# Supplementary Note: Stepwise redesign of a minibinder against a bacterial acyltransferase

Target, 1-acyl-sn-glycerol-3-phosphate acyltransferase from an Oscillospiraceae bacterium (possibly one domain of it): MSFYSAMYKLFAPLVRALYRVETVGRENIPEGGVILASNHTAFSDVLIISAAANRQVRYMAKKELFKIPLLKQLITALGAYPVDRGGADVGSIKRTITMLESGEIIGIFPQGHRHGGKDPRTTEVKGGVGMIAYHTKSPVLPVFISNKGMRTGILRKNTVTFGTVIPFEALGFDKGGVKEYQTCAETVFSEICALHYGDDPHGENGTSSENSEQ
Starting minibinder, 92 residues: KKKYKKDDDDDEDDDDYYTESEMKAVKGQLKYVLRLIPIIIKRIKVLEKKVKSGTASKKEKKELEELQGAAMFLIFLAKPAIELIDNGLAPP

The two are predicted to dock like this:
Amino acid sequence: MSFYSAMYKLFAPLVRALYRVETVGRENIPEGGVILASNHTAFSDVLIISAAANRQVRYMAKKELFKIPLLKQLITALGAYPVDRGGADVGSIKRTITMLESGEIIGIFPQGHRHGGKDPRTTEVKGGVGMIAYHTKSPVLPVFISNKGMRTGILRKNTVTFGTVIPFEALGFDKGGVKEYQTCAETVFSEICALHYGDDPHGENGTSSENSEQ
Amino acid sequence: KKKYKKDDDDDEDDDDYYTESEMKAVKGQLKYVLRLIPIIIKRIKVLEKKVKSGTASKKEKKELEELQGAAMFLIFLAKPAIELIDNGLAPP
Repeated sequence: MSFYSAMYKLFAPLVRALYRVETVGRENIPEGGVILASNHTAFSDVLIISAAANRQVRYMAKKELFKIPLLKQLITALGAYPVDRGGADVGSIKRTITMLESGEIIGIFPQGHRHGGKDPRTTEVKGGVGMIAYHTKSPVLPVFISNKGMRTGILRKNTVTFGTVIPFEALGFDKGGVKEYQTCAETVFSEICALHYGDDPHGENGTSSENSEQ
Repeated sequence: KKKYKKDDDDDEDDDDYYTESEMKAVKGQLKYVLRLIPIIIKRIKVLEKKVKSGTASKKEKKELEELQGAAMFLIFLAKPAIELIDNGLAPP
């Protein structure tokens, strides 16, 4: 157990109070290692996901960020670890496998960056989560963060919903490759959106709240 | 219970409001964090002096990095909330 993992558990109740974190489905989090995949609305998402899980979630961050004073200390405390090339290099994959085998949760945002204020169903999905899942042979836990305005903020309600783990065998990999990584990421992100939007996780029906209300 | 904006009729996010009791509890927890930060900073200053003078052990260098992270985490967590609460900028 690292210093930061212990510090996180000590202050998680304060984080939940300050962000008014509502947690749904925490029992779905497996005891072992898992890839956690979530929509992304604000930098503080990393903080509230860990608070809702009541376990430190580790995040990949560009190694260059670890050269910036004060930012290095902050992101390290929030669970970041340095990677090259989005985590695709052999060294980053080996490290990520080791972390998952030790029971750590690895957080990934399939959108690749924050999309605060947007309907996540309209945003671009990147293949990174599929690439990591394939090379680590790991299950994926879908998570949805919801709040007013789709932007995580302090002193207002933020709901974190943990979905059902998608086992590695259900991720649809055959031989790997960029096309399969992208398809996996899109399937995972559809499951993420379904946690909040239910029947229309992609918005394909063109239905809005005012169109569907009875 | 707490106030609802039933007169507005277009927004049902009334549970976004903190009650007076909840805000008091948050302020109390923040006061505890505020007392911890100076203690951590005092130890950081001692360790920084040792590192600068070349007398810091390997464990003390690790402790310094860890305490810097803890201080940044606590400041990141507490500072915006304190400013909003104390300056009357708290969300409705």

Enzymes of this family add an acyl chain to lysophosphatidic acid, giving phosphatidic acid. The structures and outcomes below were all computed by a structural model; they are likely, but none has been tested by experiment.

The site on the target was mostly greasy, with charge at its edges. Target helix residues F3, Y4, M7, F11, L14, V15 and L18 formed a nonpolar strip, continued by L47, L74 and L78. Around it lay the positively charged R20, K72, K148 and K157, and the loop residues I154 and L155.

The starting binder met this surface with three elements. An acidic loop placed D13 in a salt bridge with target K148, while the backbones of D15, D16 and Y17 hydrogen-bonded to target R20. Helix 1 added a salt bridge from E22 to R20 and set V26, Q29, V33 and L36 against the greasy strip. Helix 2 supplied most of the remaining contacts, with F73 at their center. Each step below was made on the current lead, which at the outset was this starting design.

## 1. Y18K/Q68Y

This step joined a swap in the binder's acidic loop, Y18K, to one on helix 2, Q68Y. The pair ranked far worse than the current lead, which was kept. In the lead, the Y18 side chain hydrogen-bonded to the backbone of target A17, L18 and R20 and lay against R20 and L155, while Q68 rested on target Q73. The model gave no trustworthy pose for the variant, so its new contacts cannot be read. Lysine lacks tyrosine's ring and brings positive charge close to R20, which may have hurt, but the share of Q68Y is unknown.

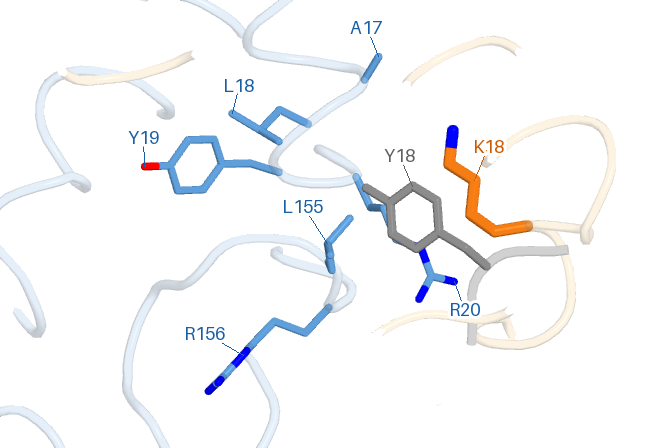
Close-up of the Y18K swap, with the old side chain in gray, the new one in orange and target residues A17, L18, Y19, R20, L155 and R156 in blue. Each close-up shows one of several predicted models, with close polar atoms joined by dashes; a bond that most other predictions lack is treated as absent in the text.

## 2. G69L

G69L put a leucine on helix 2 in place of glycine. By the model, the variant was much less likely to bind, and the lead stayed as it was. G69 had only grazed target Y4, Q73 and A77. No reliable pose came back for L69, so the cause is not visible directly. A plausible reading is size: glycine has no side chain, and leucine may have needed room that this spot did not offer.

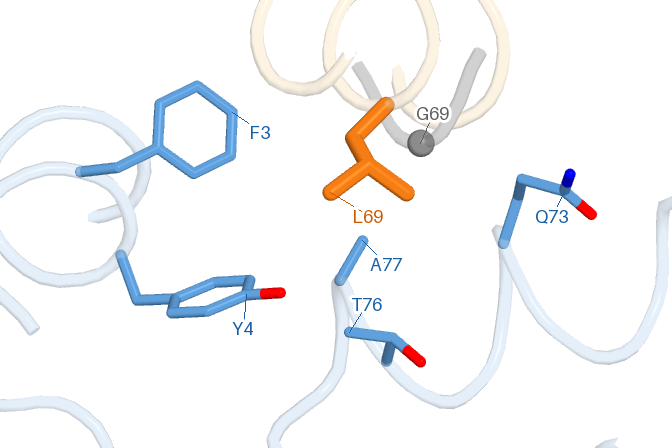
Close-up of the G69L swap beside target residues F3, Y4, Q73, T76 and A77.

## 3. A70F/P91F

Here A70F, on helix 2, was combined with P91F, in the binder's C-terminal tail. Predicted binding was essentially unchanged, and the lead was not replaced. A70 had touched target F3; F70 instead reached M7 and F11. P91 had rested on L155, but F91 held no steady contact. The whole pose moved as well: the D16 backbone gained a hydrogen bond with the K157 backbone and L77 reached Y19, while the Y17 backbone lost its bond to R20, Y18 lost its bond to the L18 backbone, and V26 left A17. These gains and losses may have roughly cancelled.

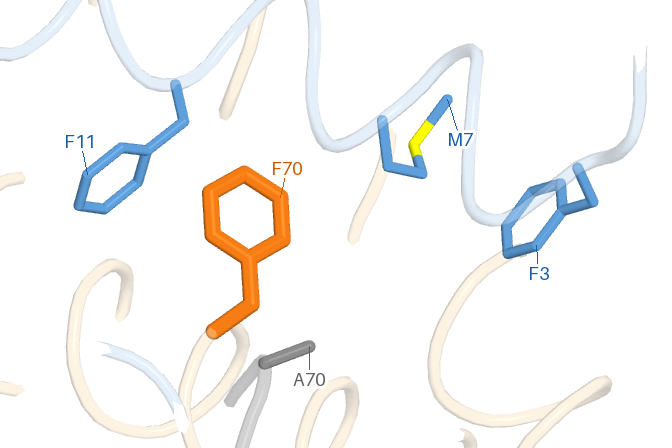
Close-up of the A70F swap with target residues F3, M7 and F11.

## 4. Y18L/I75T

Y18L returned to the loop tyrosine, and I75T changed a helix 2 residue with no steady target contact. The pair was predicted to destabilize the complex severely, so the lead was retained. Again the model settled on no dependable pose. Leucine is greasy but has neither a ring nor a hydroxyl, so it could not replace Y18's hydrogen bonds to the target backbone. That is a likely contributor, although I75T was not tested separately.

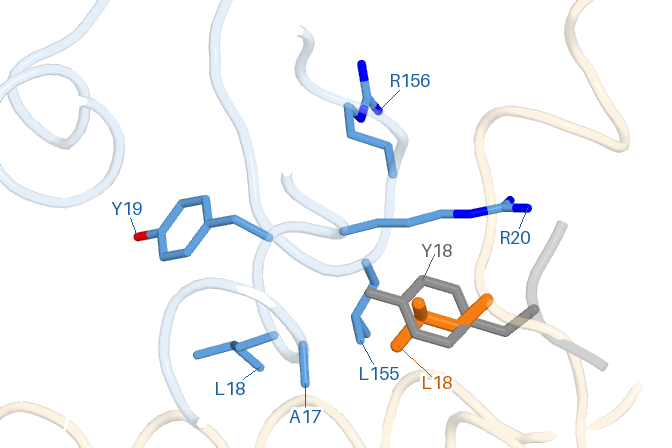
Close-up of the Y18L swap near target residues A17, L18, Y19, R20, L155 and R156.

## 5. Q29E

Q29E exchanged a neutral side chain on helix 1 for a negatively charged one of almost the same size. The variant ranked about level with the lead and was not carried forward. Q29 had lain against target L14, and E29 did the same. With shape and contact preserved, the added charge seems to have mattered little here.

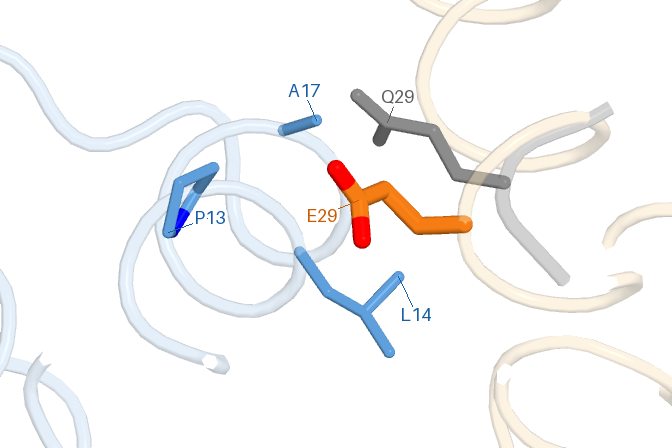
Close-up of the Q29E swap with target residues P13, L14 and A17.

## 6. D13F/Y18I

Two loop residues changed together in this step, D13F and Y18I. The variant was expected to be a weaker binder than the lead, which remained in place. D13 had formed a salt bridge with target K148, and F13 found no steady partner. Y18's hydrogen bonds and packing shrank to a faint touch on R20 from I18. An uncharged ring cannot pair with a lysine as an aspartate does, and isoleucine cannot hydrogen-bond through its side chain; either loss, or both, could account for the drop.

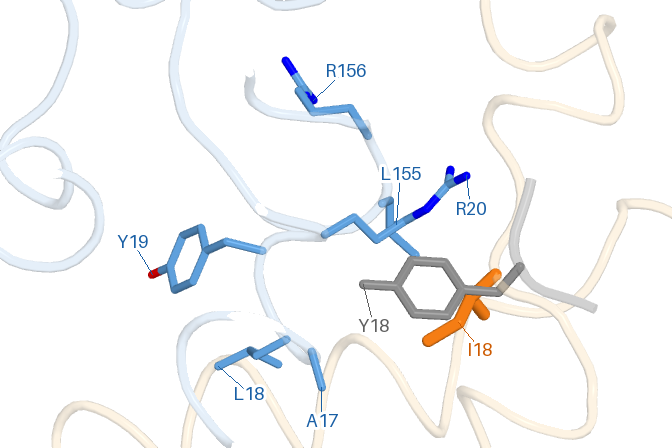
Close-up of the Y18I swap near target residues A17, L18, Y19, R20, L155 and R156.

## 7. L84F

L84F enlarged a side chain toward the end of helix 2. Predicted binding was reduced, and the lead was kept. L84 had only brushed target I154 and L155, whereas F84 lay firmly against L155. The contacts alone therefore do not explain the result. The ring's bulk may have cost more than its new contact returned.

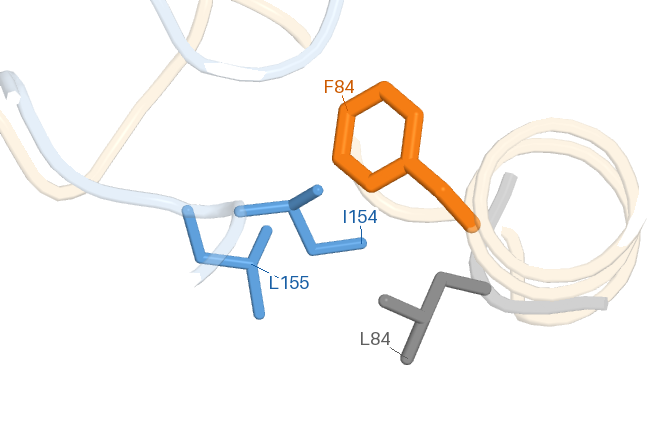
Close-up of the L84F swap with target residues I154 and L155.

## 8. L84V

L84V made the same side chain smaller instead. By the model, the variant was much more likely to bind, and it became the current lead. V84 settled against target L18 and I154, where L84 had made only light contact. Nearby, V26 also reached L18, E83 reached I154, and F76 reached L78. One inference is that the slimmer valine let the two surfaces sit together better, greasy side against greasy side.

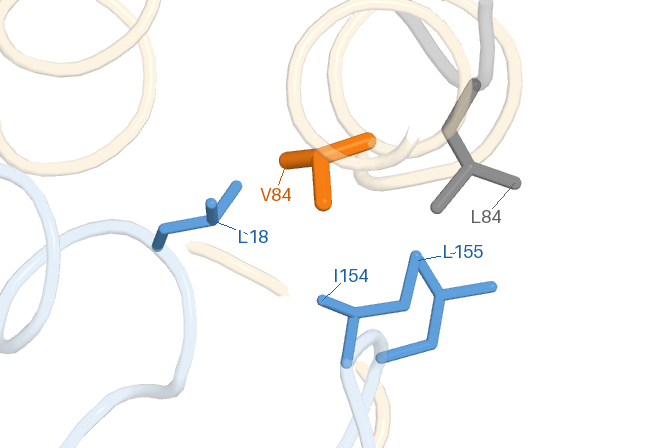
Close-up of the L84V swap with target residues L18, I154 and L155, the old binder laid onto the new pose.

## 9. A25R

A25R placed a long, positively charged side chain on helix 1 of the new lead. Predicted binding was unchanged to any useful degree, so the swap was not kept. A25 had barely met target A17; R25 lay against it. Elsewhere, E65 gained a salt bridge with K72 and F76 lost its contact with L78. A small alanine offers arginine's charge nothing to pair with, which may be why the extra contact brought no benefit.

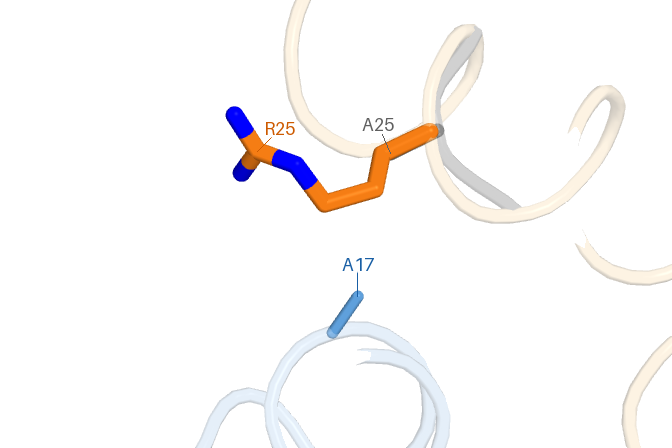
Close-up of the A25R swap with target residue A17.

## 10. E22D/E66I

This step shortened an acid on helix 1, E22D, and replaced another on helix 2 with a greasy residue, E66I. The pair ranked far worse, leaving the lead untouched. E22 had packed against target R20 and formed a salt bridge with it, while E66 had rested on F3. No trustworthy pose was returned. Aspartate carries the same charge on a shorter side chain and may not have reached R20 as well, but the two swaps cannot be told apart.

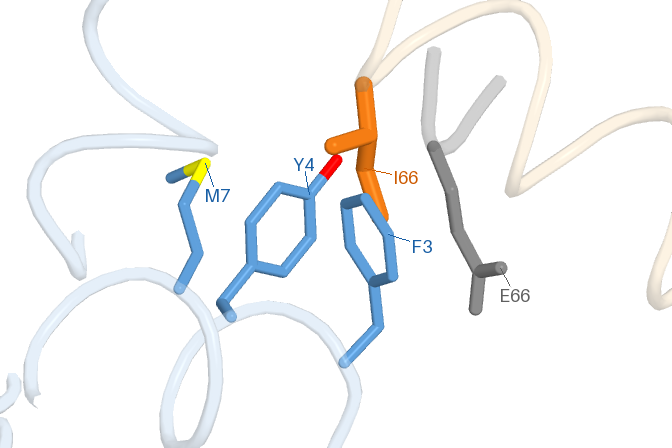
Close-up of the E66I swap with target residues F3, Y4 and M7, the variant laid onto the earlier design's pose.

## 11. Y18T

Y18T changed the loop tyrosine with no companion swap. It was predicted to destabilize the complex strongly, and the lead stood. In this lead, Y18 hydrogen-bonded to the backbone of target L18 and L155 and packed on L18, R20 and L155; T18 scarcely touched R20. N87 also lost L155. New polar contacts, from E65 to K72 and from Q68 to Q73, did not make up the difference. Threonine keeps a hydroxyl but is small and has no ring, which suggests that a hydroxyl alone was not enough.

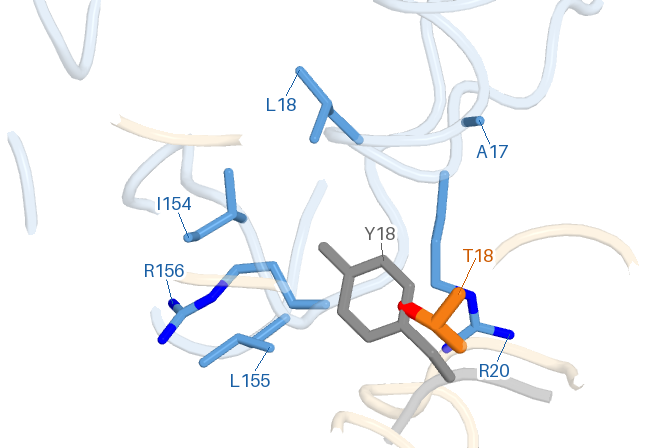
Close-up of the Y18T swap with target residues A17, L18, R20, I154, L155 and R156.

## 12. P80L/D86N

P80L and D86N both fell on the last turns of helix 2. The pair was expected to be a stronger binder, by a plain margin, and it became the current lead. P80 had packed on target L18 and I154; L80 kept both and added Y19. Residue 86 had no steady target contact before or after. E65 gained a salt bridge with K72 and Q68 a hydrogen bond with Q73, while F76 lost F43, L74 and L78. Leucine's greasy contact with Y19 may have helped, but the gain belongs to the pair.

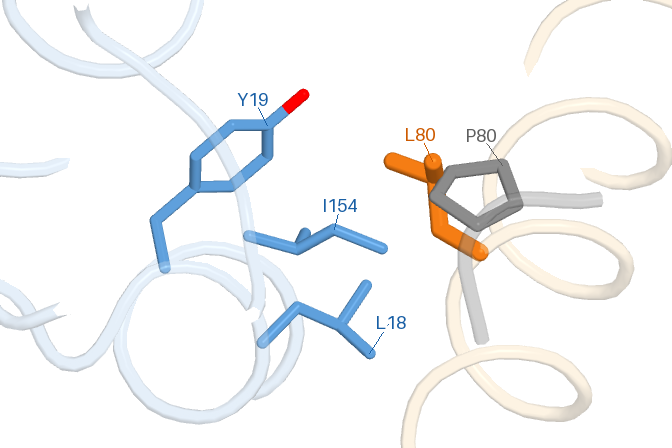
Close-up of the P80L swap with target residues L18, Y19 and I154.

## 13. Y18F

Y18F removed only the hydroxyl of the loop tyrosine and kept its ring. By the model, the variant was far less likely to bind, and the lead was retained. Y18's contacts with L18, R20 and L155 disappeared, and F18 lay against target R114 in a shifted pose. D15 lost its backbone hydrogen bond and its packing with K157, and E22 no longer packed on R20. Phenylalanine cannot make tyrosine's side-chain hydrogen bonds, so the hydroxyl probably helped to hold this loop in place.

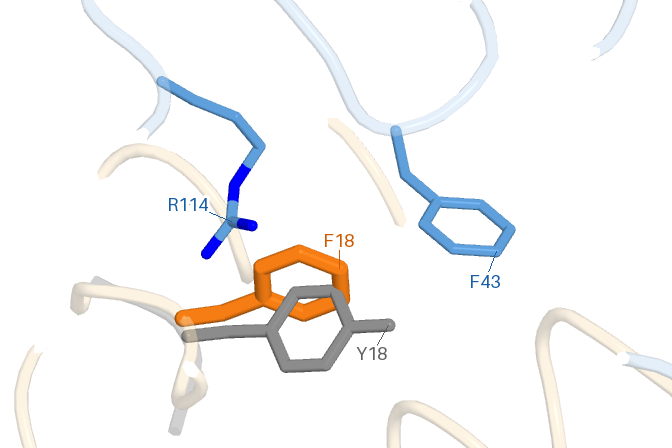
Close-up of the Y18F swap with target residues F43 and R114, the old binder laid onto the new pose.

## 14. L80K

L80K replaced the leucine brought in at step 12 with lysine. The variant ranked about the same as the lead and was set aside. L80 had packed on target L18, Y19 and I154, and K80 kept only I154. Since losing two greasy contacts changed so little, leucine's packing is unlikely to be the whole reason for the gain at step 12. Loss of the proline, or D86N, may have contributed.

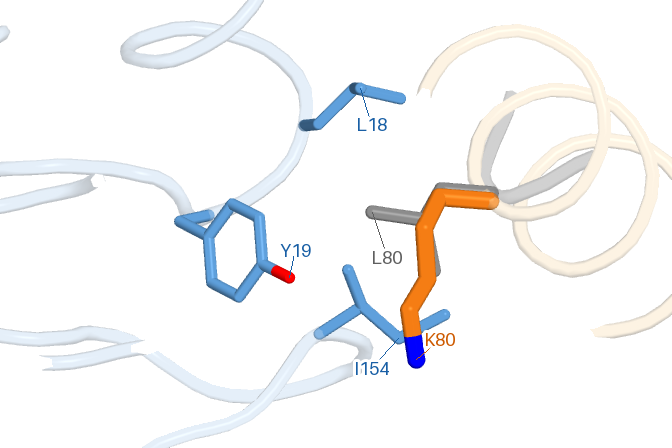
Close-up of the L80K swap with target residues L18, Y19 and I154.

## 15. A25R/F73L

A25R was tried again, now with F73L at the center of helix 2. Predicted binding held steady, and neither swap was adopted. R25 just grazed target A17. F73 had packed on M7, Y8, F11, L47 and L78, whereas L73 kept only F11 and L78. Helix 1 adjusted: Y32 and L36 reached L10, and V33 exchanged F11 for L14. D15 lost K157, and Y18 lost its packing on L18. Leucine is still greasy, which may be why this nonpolar area accepted it.

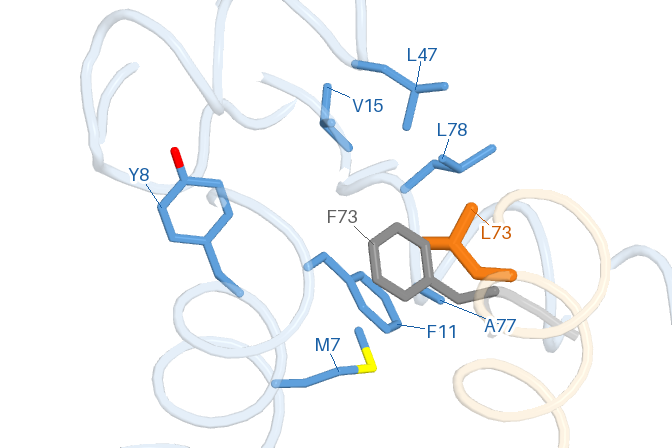
Close-up of the F73L swap with target residues M7, Y8, F11, V15, L47, A77 and L78.

## 16. P38K/A71L

P38K, at the end of helix 1, and A71L, on helix 2, altered two residues that had no steady target contact. The result was a near tie with the lead, which was kept. Neither new side chain met the target. L77 exchanged V15 for F11, and E22 lost its packing on R20. Swaps facing away from the target would be expected to have little direct effect.

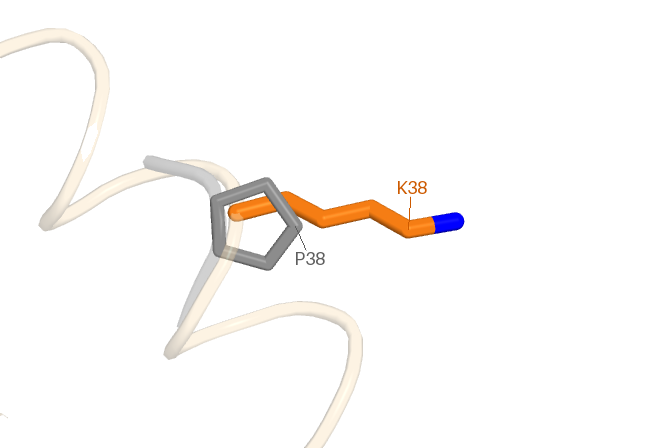
Close-up of the P38K swap, where no target residue is near enough to be drawn.

## 17. N87D

N87D introduced a negative charge near the end of helix 2 with hardly any change in size. The variant ranked worse, and the lead was not replaced. Both N87 and D87 packed on target L155, so the listed contacts do not separate them. Charge is the main difference, and a charged group beside a greasy leucine may have been the cost.

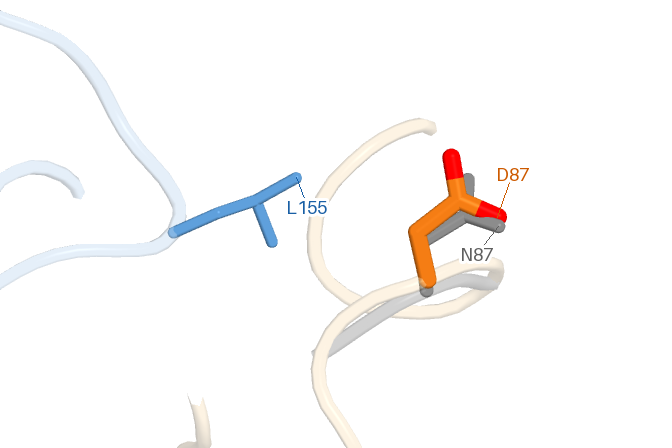
Close-up of the N87D swap with target residue L155.

## 18. D16E/Y18K

D16E lengthened a loop acid, and Y18K again put lysine in place of the tyrosine. Together they were predicted to weaken binding greatly, so the lead remained. D16 had formed a salt bridge with target K148; E16 lay on L155 instead. K18 kept one hydrogen bond, to the backbone of A17, but sat close to R20, which carries the same positive charge. That repulsion and the lost salt bridge are both reasonable suspects, and this step does not separate them.

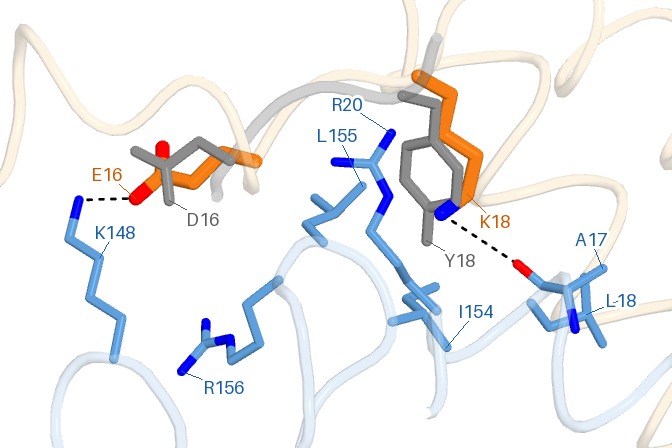
Close-up of the Y18K and D16E swaps with target residues A17, L18, R20, K148, I154, L155 and R156.

## Final design

The best design overall was the lead from step 12, which carries L84V, P80L and D86N. By the model, it is much more likely to bind than the starting design, and its interface was predicted with confidence.

Final minibinder: KKKYKKDDDDDEDDDDYYTESEMKAVKGQLKYVLRLIPIIIKRIKVLEKKVKSGTASKKEKKELEELQGAAMFLIFLAKLAIEVINNGLAPP

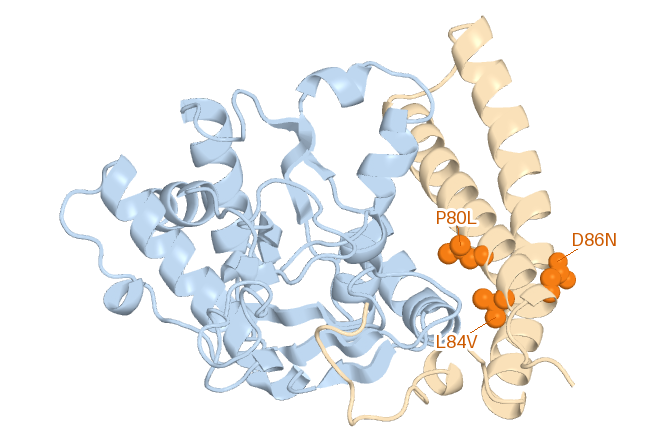
The whole final complex, with the target in pale blue, the binder in pale orange and the side chains that differ from the start as orange spheres.

## What this target wants from a binder

The predictions favor, above all, a tyrosine at binder position 18. Every replacement tried there ranked worse. The two made alone are the clearest: phenylalanine kept the ring without the hydroxyl, threonine kept a hydroxyl without the ring, and both fell far behind. Lysine, leucine and isoleucine also lost, though always alongside another swap.

Around that tyrosine, the predictions favor acids facing the target's positive rim: D13 or D16 toward K148, and E22 toward R20. Swaps at these positions ranked worse, but only in pairs, so their individual weight remains uncertain.

Along the helices, the target's nonpolar strip calls for greasy side chains such as V26, V33, L36, F73 and L77. Exact shape was not always critical, since F73L was tolerated alongside A25R. At position 84 size mattered more: valine ranked well above leucine, and phenylalanine below it. Position 80 accepted leucine or lysine about equally, and the gain from P80L/D86N cannot be assigned to either swap.

The predictions advise against bulk at G69 and negative charge at N87. Positions 25, 29, 38, 70 and 71 appear forgiving, some of them judged only in pairs, and offer little to gain from the swaps tried.